Recognition of an SGNH domain-containing protein by a minibinder

An exposed strand edge and the face of a helix ask different things of a partner: one offers backbone hydrogen bonds, the other side chains to be matched in shape and polarity. This site, on an SGNH domain-containing protein from Roseovarius gahaiensis, presents both to an 84-residue minibinder. All structures and changes in binding described here are computed, not measured.

Target sequence: MLVYPNPEAGWNVPKVLQHMIAYDGANPDDLLLTTSYDVFQARNSSAMSYLDQIAGPGIYRAYPHKALCNTLVPGRCVNAVPGKVLYYDDDHLSNTGAEFIAPQLLEAVAKALRD

Starting binder sequence: GDSLFIIFAKFRPDPYLYDEFLRAFRRLKRAVRRNPSIVDALLNAFSSYSSSSSSSVSEDDRELIRRFVRALQRLLARMYRRRR

This is the structural model for those sequences.
Amino acid sequence: MLVYPNPEAGWNVPKVLQHMIAYDGANPDDLLLTTSYDVFQARNSSAMSYLDQIAGPGIYRAYPHKALCNTLVPGRCVNAVPGKVLYYDDDHLSNTGAEFIAPQLLEAVAKALRD
Amino acid sequence: GDSLFIIFAKFRPDPYLYDEFLRAFRRLKRAVRRNPSIVDALLNAFSSYSSSSSSSVSEDDRELIRRFVRALQRLLARMYRRRR
Repeated sequence: MLVYPNPEAGWNVPKVLQHMIAYDGANPDDLLLTTSYDVFQARNSSAMSYLDQIAGPGIYRAYPHKALCNTLVPGRCVNAVPGKVLYYDDDHLSNTGAEFIAPQLLEAVAKALRD
Repeated sequence: GDSLFIIFAKFRPDPYLYDEFLRAFRRLKRAVRRNPSIVDALLNAFSSYSSSSSSSVSEDDRELIRRFVRALQRLLARMYRRRR
């Protein structure tokens, strides 16, 4: 199974959220923090193209970025949504972030289970 | 031999969590061979809408699903980005 790249946040997500609440007057119940989908695509295009070339029987593809990018917010990748902080620093998914992306692997897992 | 090999782009998985995940996958796959409905139960475990539980899936099989889901989530939360 090939697991395609996740976006990096590029900033300390919990710190940015705390700053938004404390200094920018953001509503903690309505917090939304995003990054550019175009930047994600540009930074990851070569890795994704490399994975696209791997073919054969028993090759299953998972796209965890589809839970985060260009779906909830067109043109954006989410770092946090109301009630969920998806990164614990500038790069690593939190436990909540891992739960958020896990369903995107299920189609590939289902094919591997049935094979 | 029901081997699964997983390649994470730009990430290195924690080796202990990767091995735990593969063991959970193999146990689940053996159960699926005896009862294919377990795959549908797995897919429903992630649904925001809870469908009626299938009566064809035992509590032992539901425990295998839960262990697999937990192992997957732990693995995804403990990955280290490769440089480039």

At the outset, binder residues 5 to 9 pair with the target's first strand, from Met1 to Val3, while three binder helices cover the target's C-terminal helix. Each variant carries mutations in the binder and is compared with the parent sequence, the best design up to that point.

1. Mutating lysine 29 to isoleucine and leucine 76 to isoleucine greatly weakens predicted affinity. In the parent, Lys29 of the first helix hydrogen-bonds to the backbone of target Ala112 and Asp115, and Leu76 of the third lies against target Ala98, Ile101, Ala102 and Leu105. Isoleucine has no side-chain donor, and its β-branching suits helices less well. The variant has no reliable modelled placement, and either mutation could be responsible.

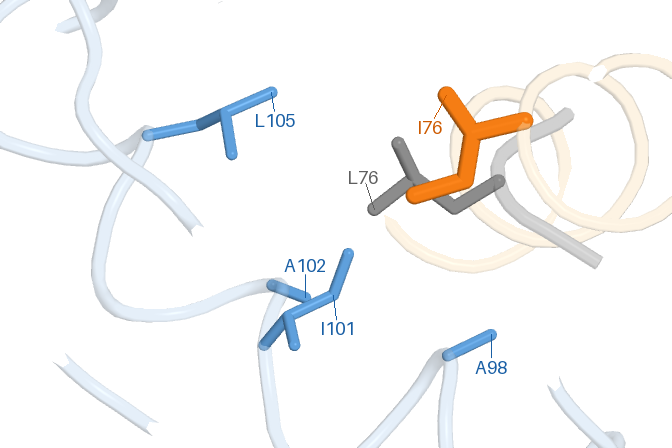
Leucine 76 to isoleucine, overlaid on the parent's pose near target Ala98, Ile101, Ala102 and Leu105, with the old side chain gray, the new one orange and target residues blue. Here and below, any dashes link polar atoms that lie close in one sampled model; some don't hold up in repeat predictions, and the text doesn't count them.

2. Checked in silico, leucine 42 to histidine with arginine 81 to leucine looks like a major downgrade. Leu42, in the second helix, rests on target Leu106, while Arg81, in a short terminal strand, forms salt bridges with target Glu8 and Asp91. The pair puts a polar ring at a nonpolar contact and removes the charge facing an acidic patch. Either may explain why the binder no longer docks convincingly.

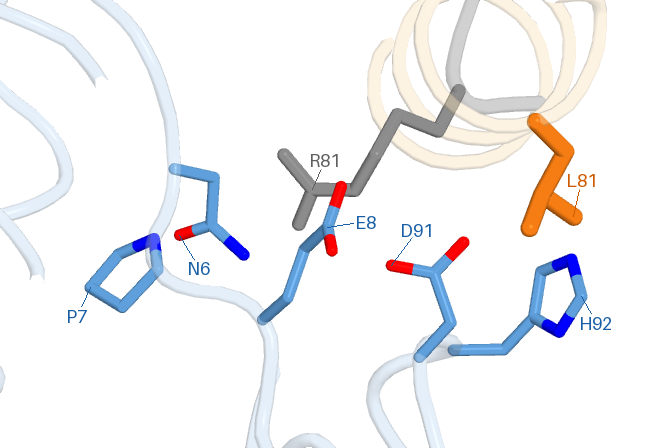
Arginine 81 to leucine, near target Asn6, Glu8, Asp91 and His92.

3. With isoleucine 6 to valine, predicted binding improves relative to the parent sequence. Both side chains touch target Met1 from the binder's first strand. Valine keeps the β-branching that strands favor and is one carbon smaller, but the unchanged contact does not explain the gain. Val6 is carried forward.

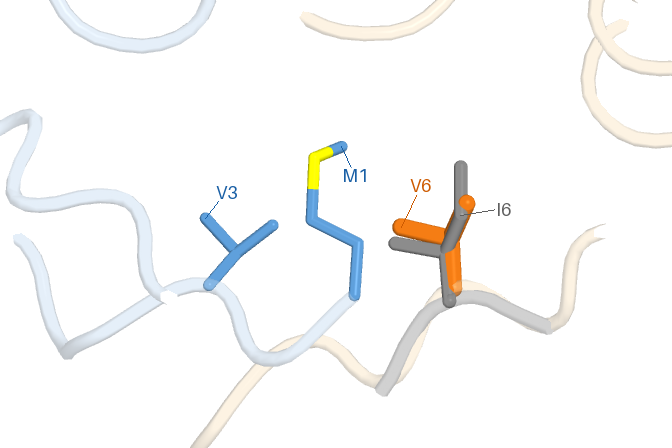
Isoleucine 6 to valine, beside target Met1 and Val3.

4. Leucine 28 to asparagine sharply weakens predicted affinity, and the parent stands. Leu28 belongs to a group of first-helix side chains around target Leu113. An amide buried there would probably give up water without finding hydrogen-bond partners, and might also unsettle the binder's fold. No dependable complex emerges.

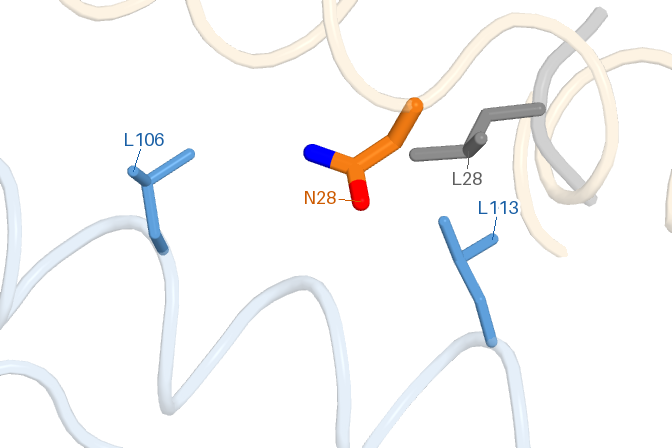
Leucine 28 to asparagine, with target Leu106 and Leu113.

5. Valine 39 to isoleucine with phenylalanine 46 to leucine looks like a wash in silico, and neither is kept. Both lie in the second helix. Ile39 meets target Ala110, Leu113 and Arg114 as valine does, and Leu46 retains target Pro103 and Leu106 while adding Ala102. An aromatic ring thus seems optional at 46. The salt bridge from binder Asp40 to target Arg114 disappears at no evident net cost.

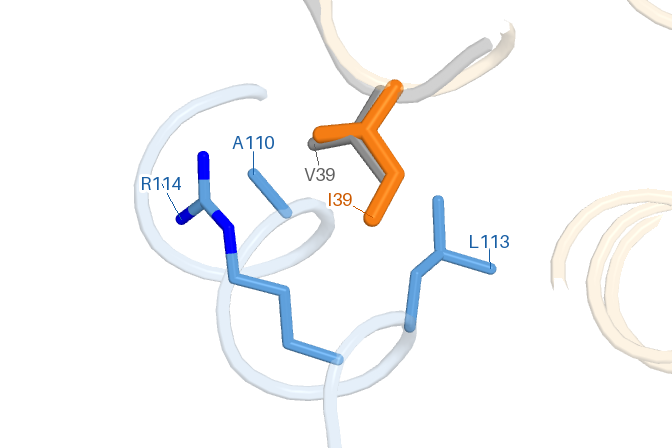
Valine 39 to isoleucine, against target Ala110, Leu113 and Arg114.

6. For phenylalanine 5 to proline with alanine 77 to valine, modelled binding improves. Pro5 keeps the backbone hydrogen bond to target Met1 and may stiffen the loop entering the strand; neighboring Leu4 now settles against target Met1, Tyr60 and Ala112. In the third helix, Val77 makes steady contact with target Asn95, which alanine only grazes. Binder Ala9 loses touch with target Tyr4. The credit cannot be divided, and both mutations enter the parent sequence.

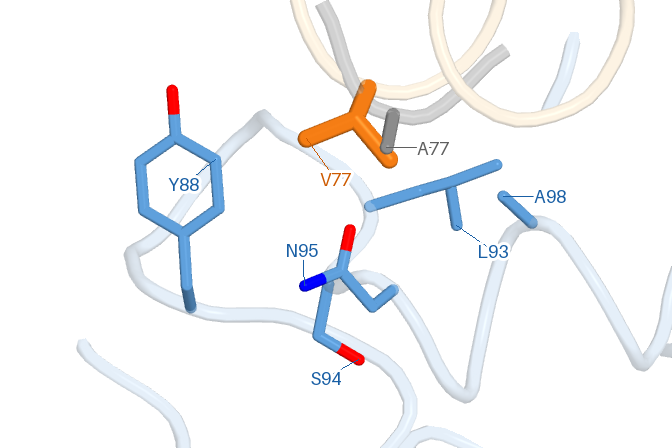
Alanine 77 to valine, near target Leu93, Ser94, Asn95 and Ala98.

7. Serine 3 to glycine with phenylalanine 11 to tyrosine is predicted to weaken affinity severely. Loop position 3 has no lasting target contact in either form. Phe11, in the second strand, lies against target Asp91, whereas Tyr11 only brushes it and Asn6. Binder Leu72 also parts from target Leu105. The added hydroxyl may fit poorly, or glycine may loosen the N-terminus; the variant cannot distinguish these.

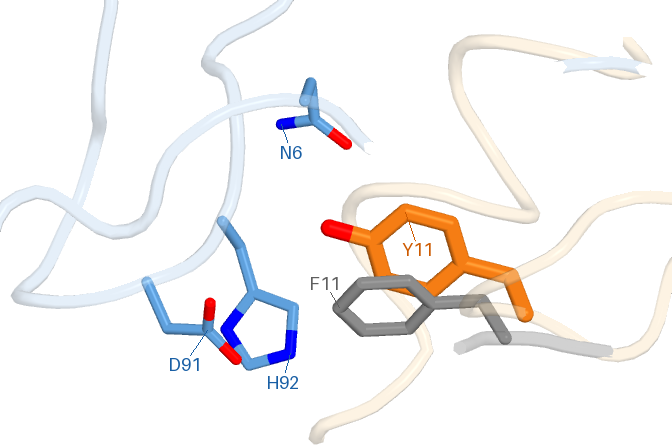
Phenylalanine 11 to tyrosine, near target Asn6, Asp91 and His92.

8. In silico, valine 77 to phenylalanine looks like a downgrade. The ring reaches beyond target Asn95 to Ala98 and Glu99, and binder Tyr80 gains target Leu93 and Ile101. However, binder Lys10 loses its hydrogen bond to target Asn44, Phe11 leaves target Asp91, and Leu72 leaves target Leu105. The bulk plausibly shifts the binder, buying local contact at the expense of the wider fit.

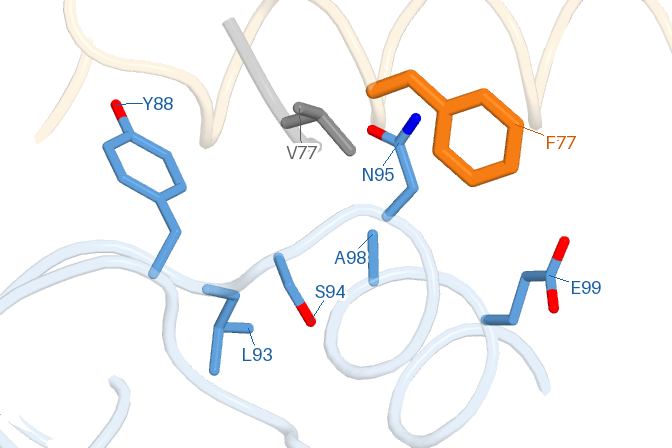
Valine 77 to phenylalanine, with target Asn95, Ala98 and Glu99.

9. With leucine 72 to isoleucine and arginine 81 to proline, predicted binding deteriorates. Leu72, in the third helix, spans target Leu105 and Leu106, but isoleucine reaches only Leu105. Pro81 merely skims target Asp91 and His92, and the salt bridges to Glu8 and Asp91 are gone. Poorer packing and lost charge pairing may both contribute.

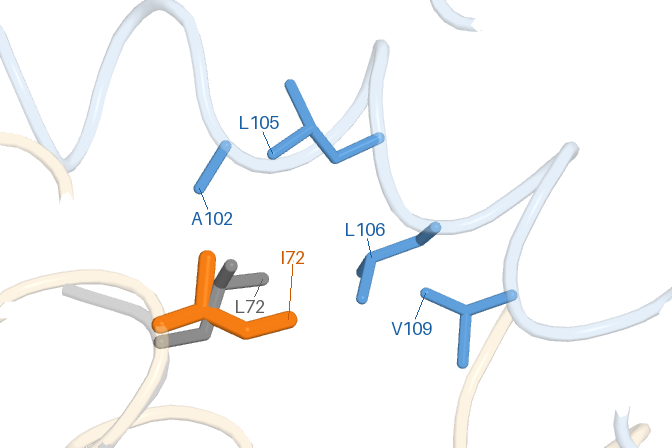
Leucine 72 to isoleucine, facing target Ala102, Leu105, Leu106 and Val109.

10. Aspartate 40 to glutamate with leucine 43 to isoleucine weakens predicted affinity. Glu40 preserves the salt bridge to target Arg114. Leu43 sits on target Leu106 and Ala110, whereas Ile43, branched nearer the backbone, makes only glancing contact. Binder Phe25 and Leu72 also slip from target Val109 and Leu105, respectively, although Ala9 and Lys10 gain contacts. The altered shape at 43 is the likelier cause, but it is not tested alone.

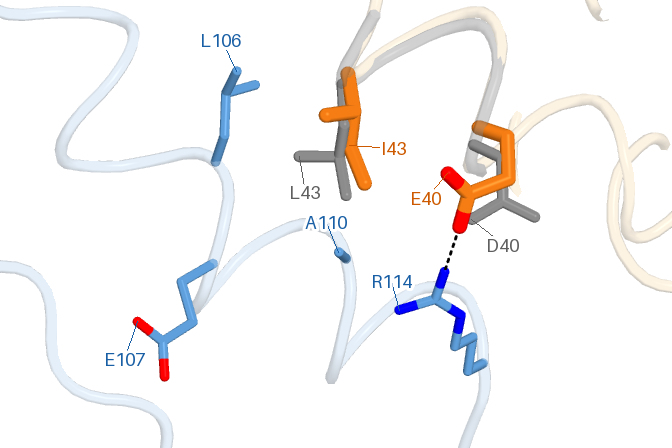
Leucine 43 to isoleucine and aspartate 40 to glutamate, near target Leu106, Ala110 and Arg114.

11. Valine 39 to isoleucine with methionine 79 to alanine looks like a downgrade when modelled. Ile39 keeps valine's partners. Met79, in the terminal strand, makes a backbone hydrogen bond to target His92, while Ala79 holds no steady contact. The salt bridges from binder Arg81 to target Glu8 and from binder Asp40 to target Arg114 also lapse. Since alanine has the same backbone groups, the methionine side chain may help position the strand.

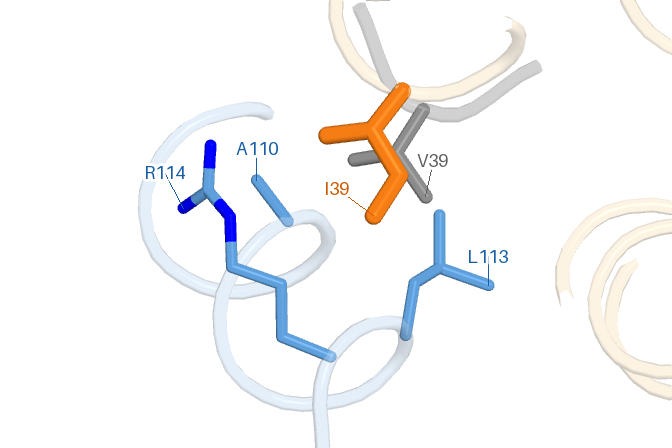
Valine 39 to isoleucine, shown with target Ala110, Leu113 and Arg114.

12. With valine 39 to isoleucine alone, predicted binding remains about the same, and Val39 stays. Contacts with target Ala110, Leu113 and Arg114 persist, while the salt bridge from binder Asp40 again breaks. The extra carbon seems tolerated, which points to the loss of Met79 as the main liability in variant 11.

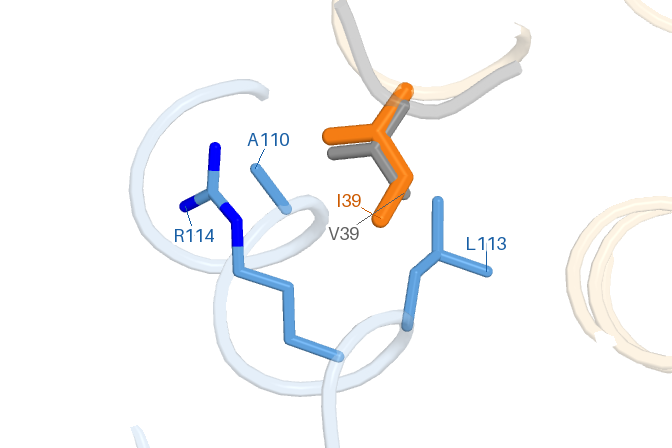
Valine 39 to isoleucine, beside target Ala110, Leu113 and Arg114.

13. Alanine 45 to serine leaves predicted affinity essentially as it is, and is not adopted. This second-helix alanine has no regular partner on the target, and serine only just reaches target Leu106. A small hydroxyl at the margin apparently has little to gain or disturb.

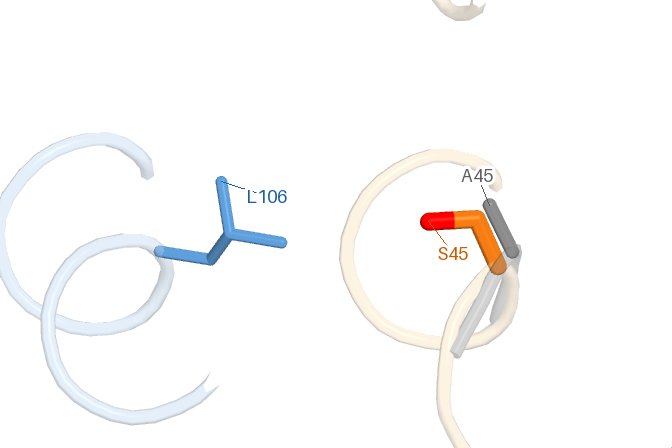
Alanine 45 to serine, near target Leu106.

14. Asparagine 44 to arginine, checked computationally, looks like a downgrade. Neither side chain makes sustained contact with the target from this second-helix position, so the contacts offer no explanation. Extra positive charge on an already arginine-rich binder is one possibility.

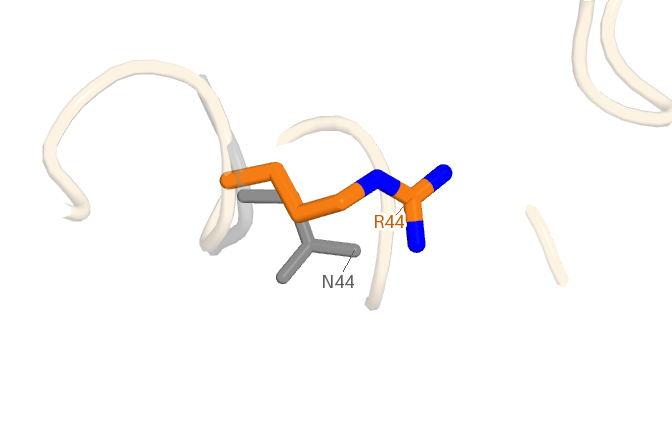
Asparagine 44 to arginine, with no target residue close enough to be drawn.

15. For phenylalanine 25 to tyrosine with valine 77 to alanine, predicted binding persists about unchanged, so the parent is retained. Phe25, in the first helix, covers target Val109, Ala112 and Leu113. Tyr25 keeps Leu113 and hydrogen-bonds to the backbone of Ala112, perhaps trading nonpolar contact for a polar one. Ala77 now touches target Asn95 as valine does, which suggests that valine is not essential to the gain in variant 6.

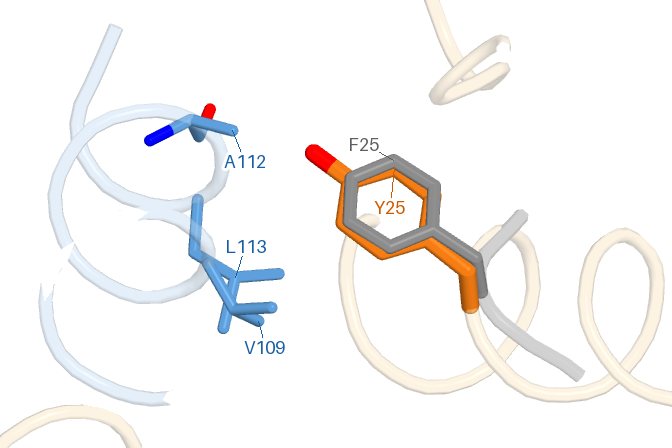
Phenylalanine 25 to tyrosine, against target Val109, Ala112 and Leu113.

16. Phenylalanine 25 to tyrosine alone leaves predicted affinity much as it is, and is not kept. Here the ring lies on target Val109 and Leu113 without the bond to Ala112, while binder Lys29 gains a hydrogen bond to the backbone of target Leu113, as it also does in variant 15. The hydroxyl appears to be accommodated without any consistent benefit.

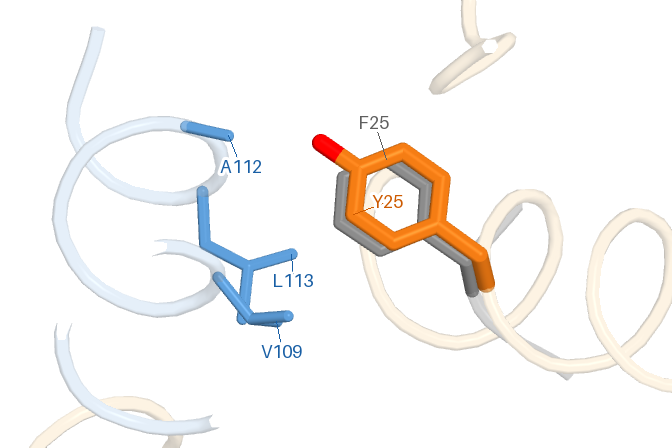
Phenylalanine 25 to tyrosine, beside target Val109, Ala112 and Leu113.

The best design is variant 6, which carries phenylalanine 5 to proline, isoleucine 6 to valine and alanine 77 to valine. Its interface is modelled with confidence, and it is predicted to bind far better than the starting design.

Final binder sequence: GDSLPVIFAKFRPDPYLYDEFLRAFRRLKRAVRRNPSIVDALLNAFSSYSSSSSSSVSEDDRELIRRFVRALQRLLVRMYRRRR

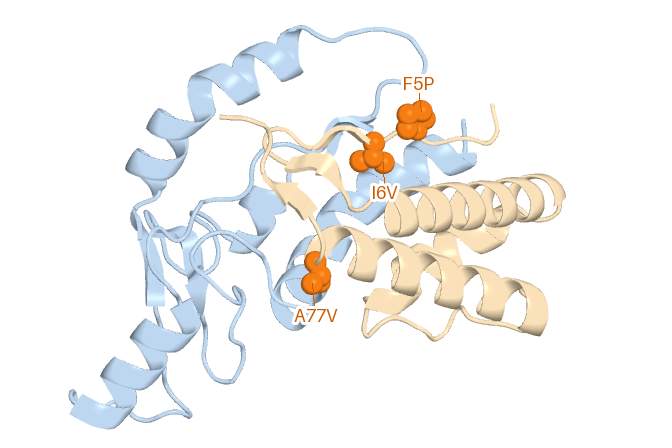
The whole final complex, with the target pale blue, the binder pale orange and the side chains that differ from the start as orange spheres.

The predictions favor a binder that pairs its backbone with target Met1 and Val3, using valine at 6 and, on joint evidence, proline at 5. Against the target helix from Ala98 to Leu113 they favor nonpolar side chains, most clearly leucine at binder position 28. Leucine also appears preferable at 42, 43, 72 and 76, as do phenylalanine at 11, lysine at 29 beside the end of the target helix, and arginine at 81 opposite target Glu8 and Asp91, although each of these is tested only in a pair. Methionine at 79 seems to support the backbone bond to target His92.

There is modelled latitude for tyrosine at 25, isoleucine at 39, serine at 45 and probably leucine at 46, and the salt bridge to target Arg114 appears dispensable. Position 77 is best kept small, as valine or alanine. The predictions argue against a bulky ring there, against arginine at 44 and against a polar group facing target Leu113 from position 28, and they counsel caution in exchanging interface leucines for isoleucine.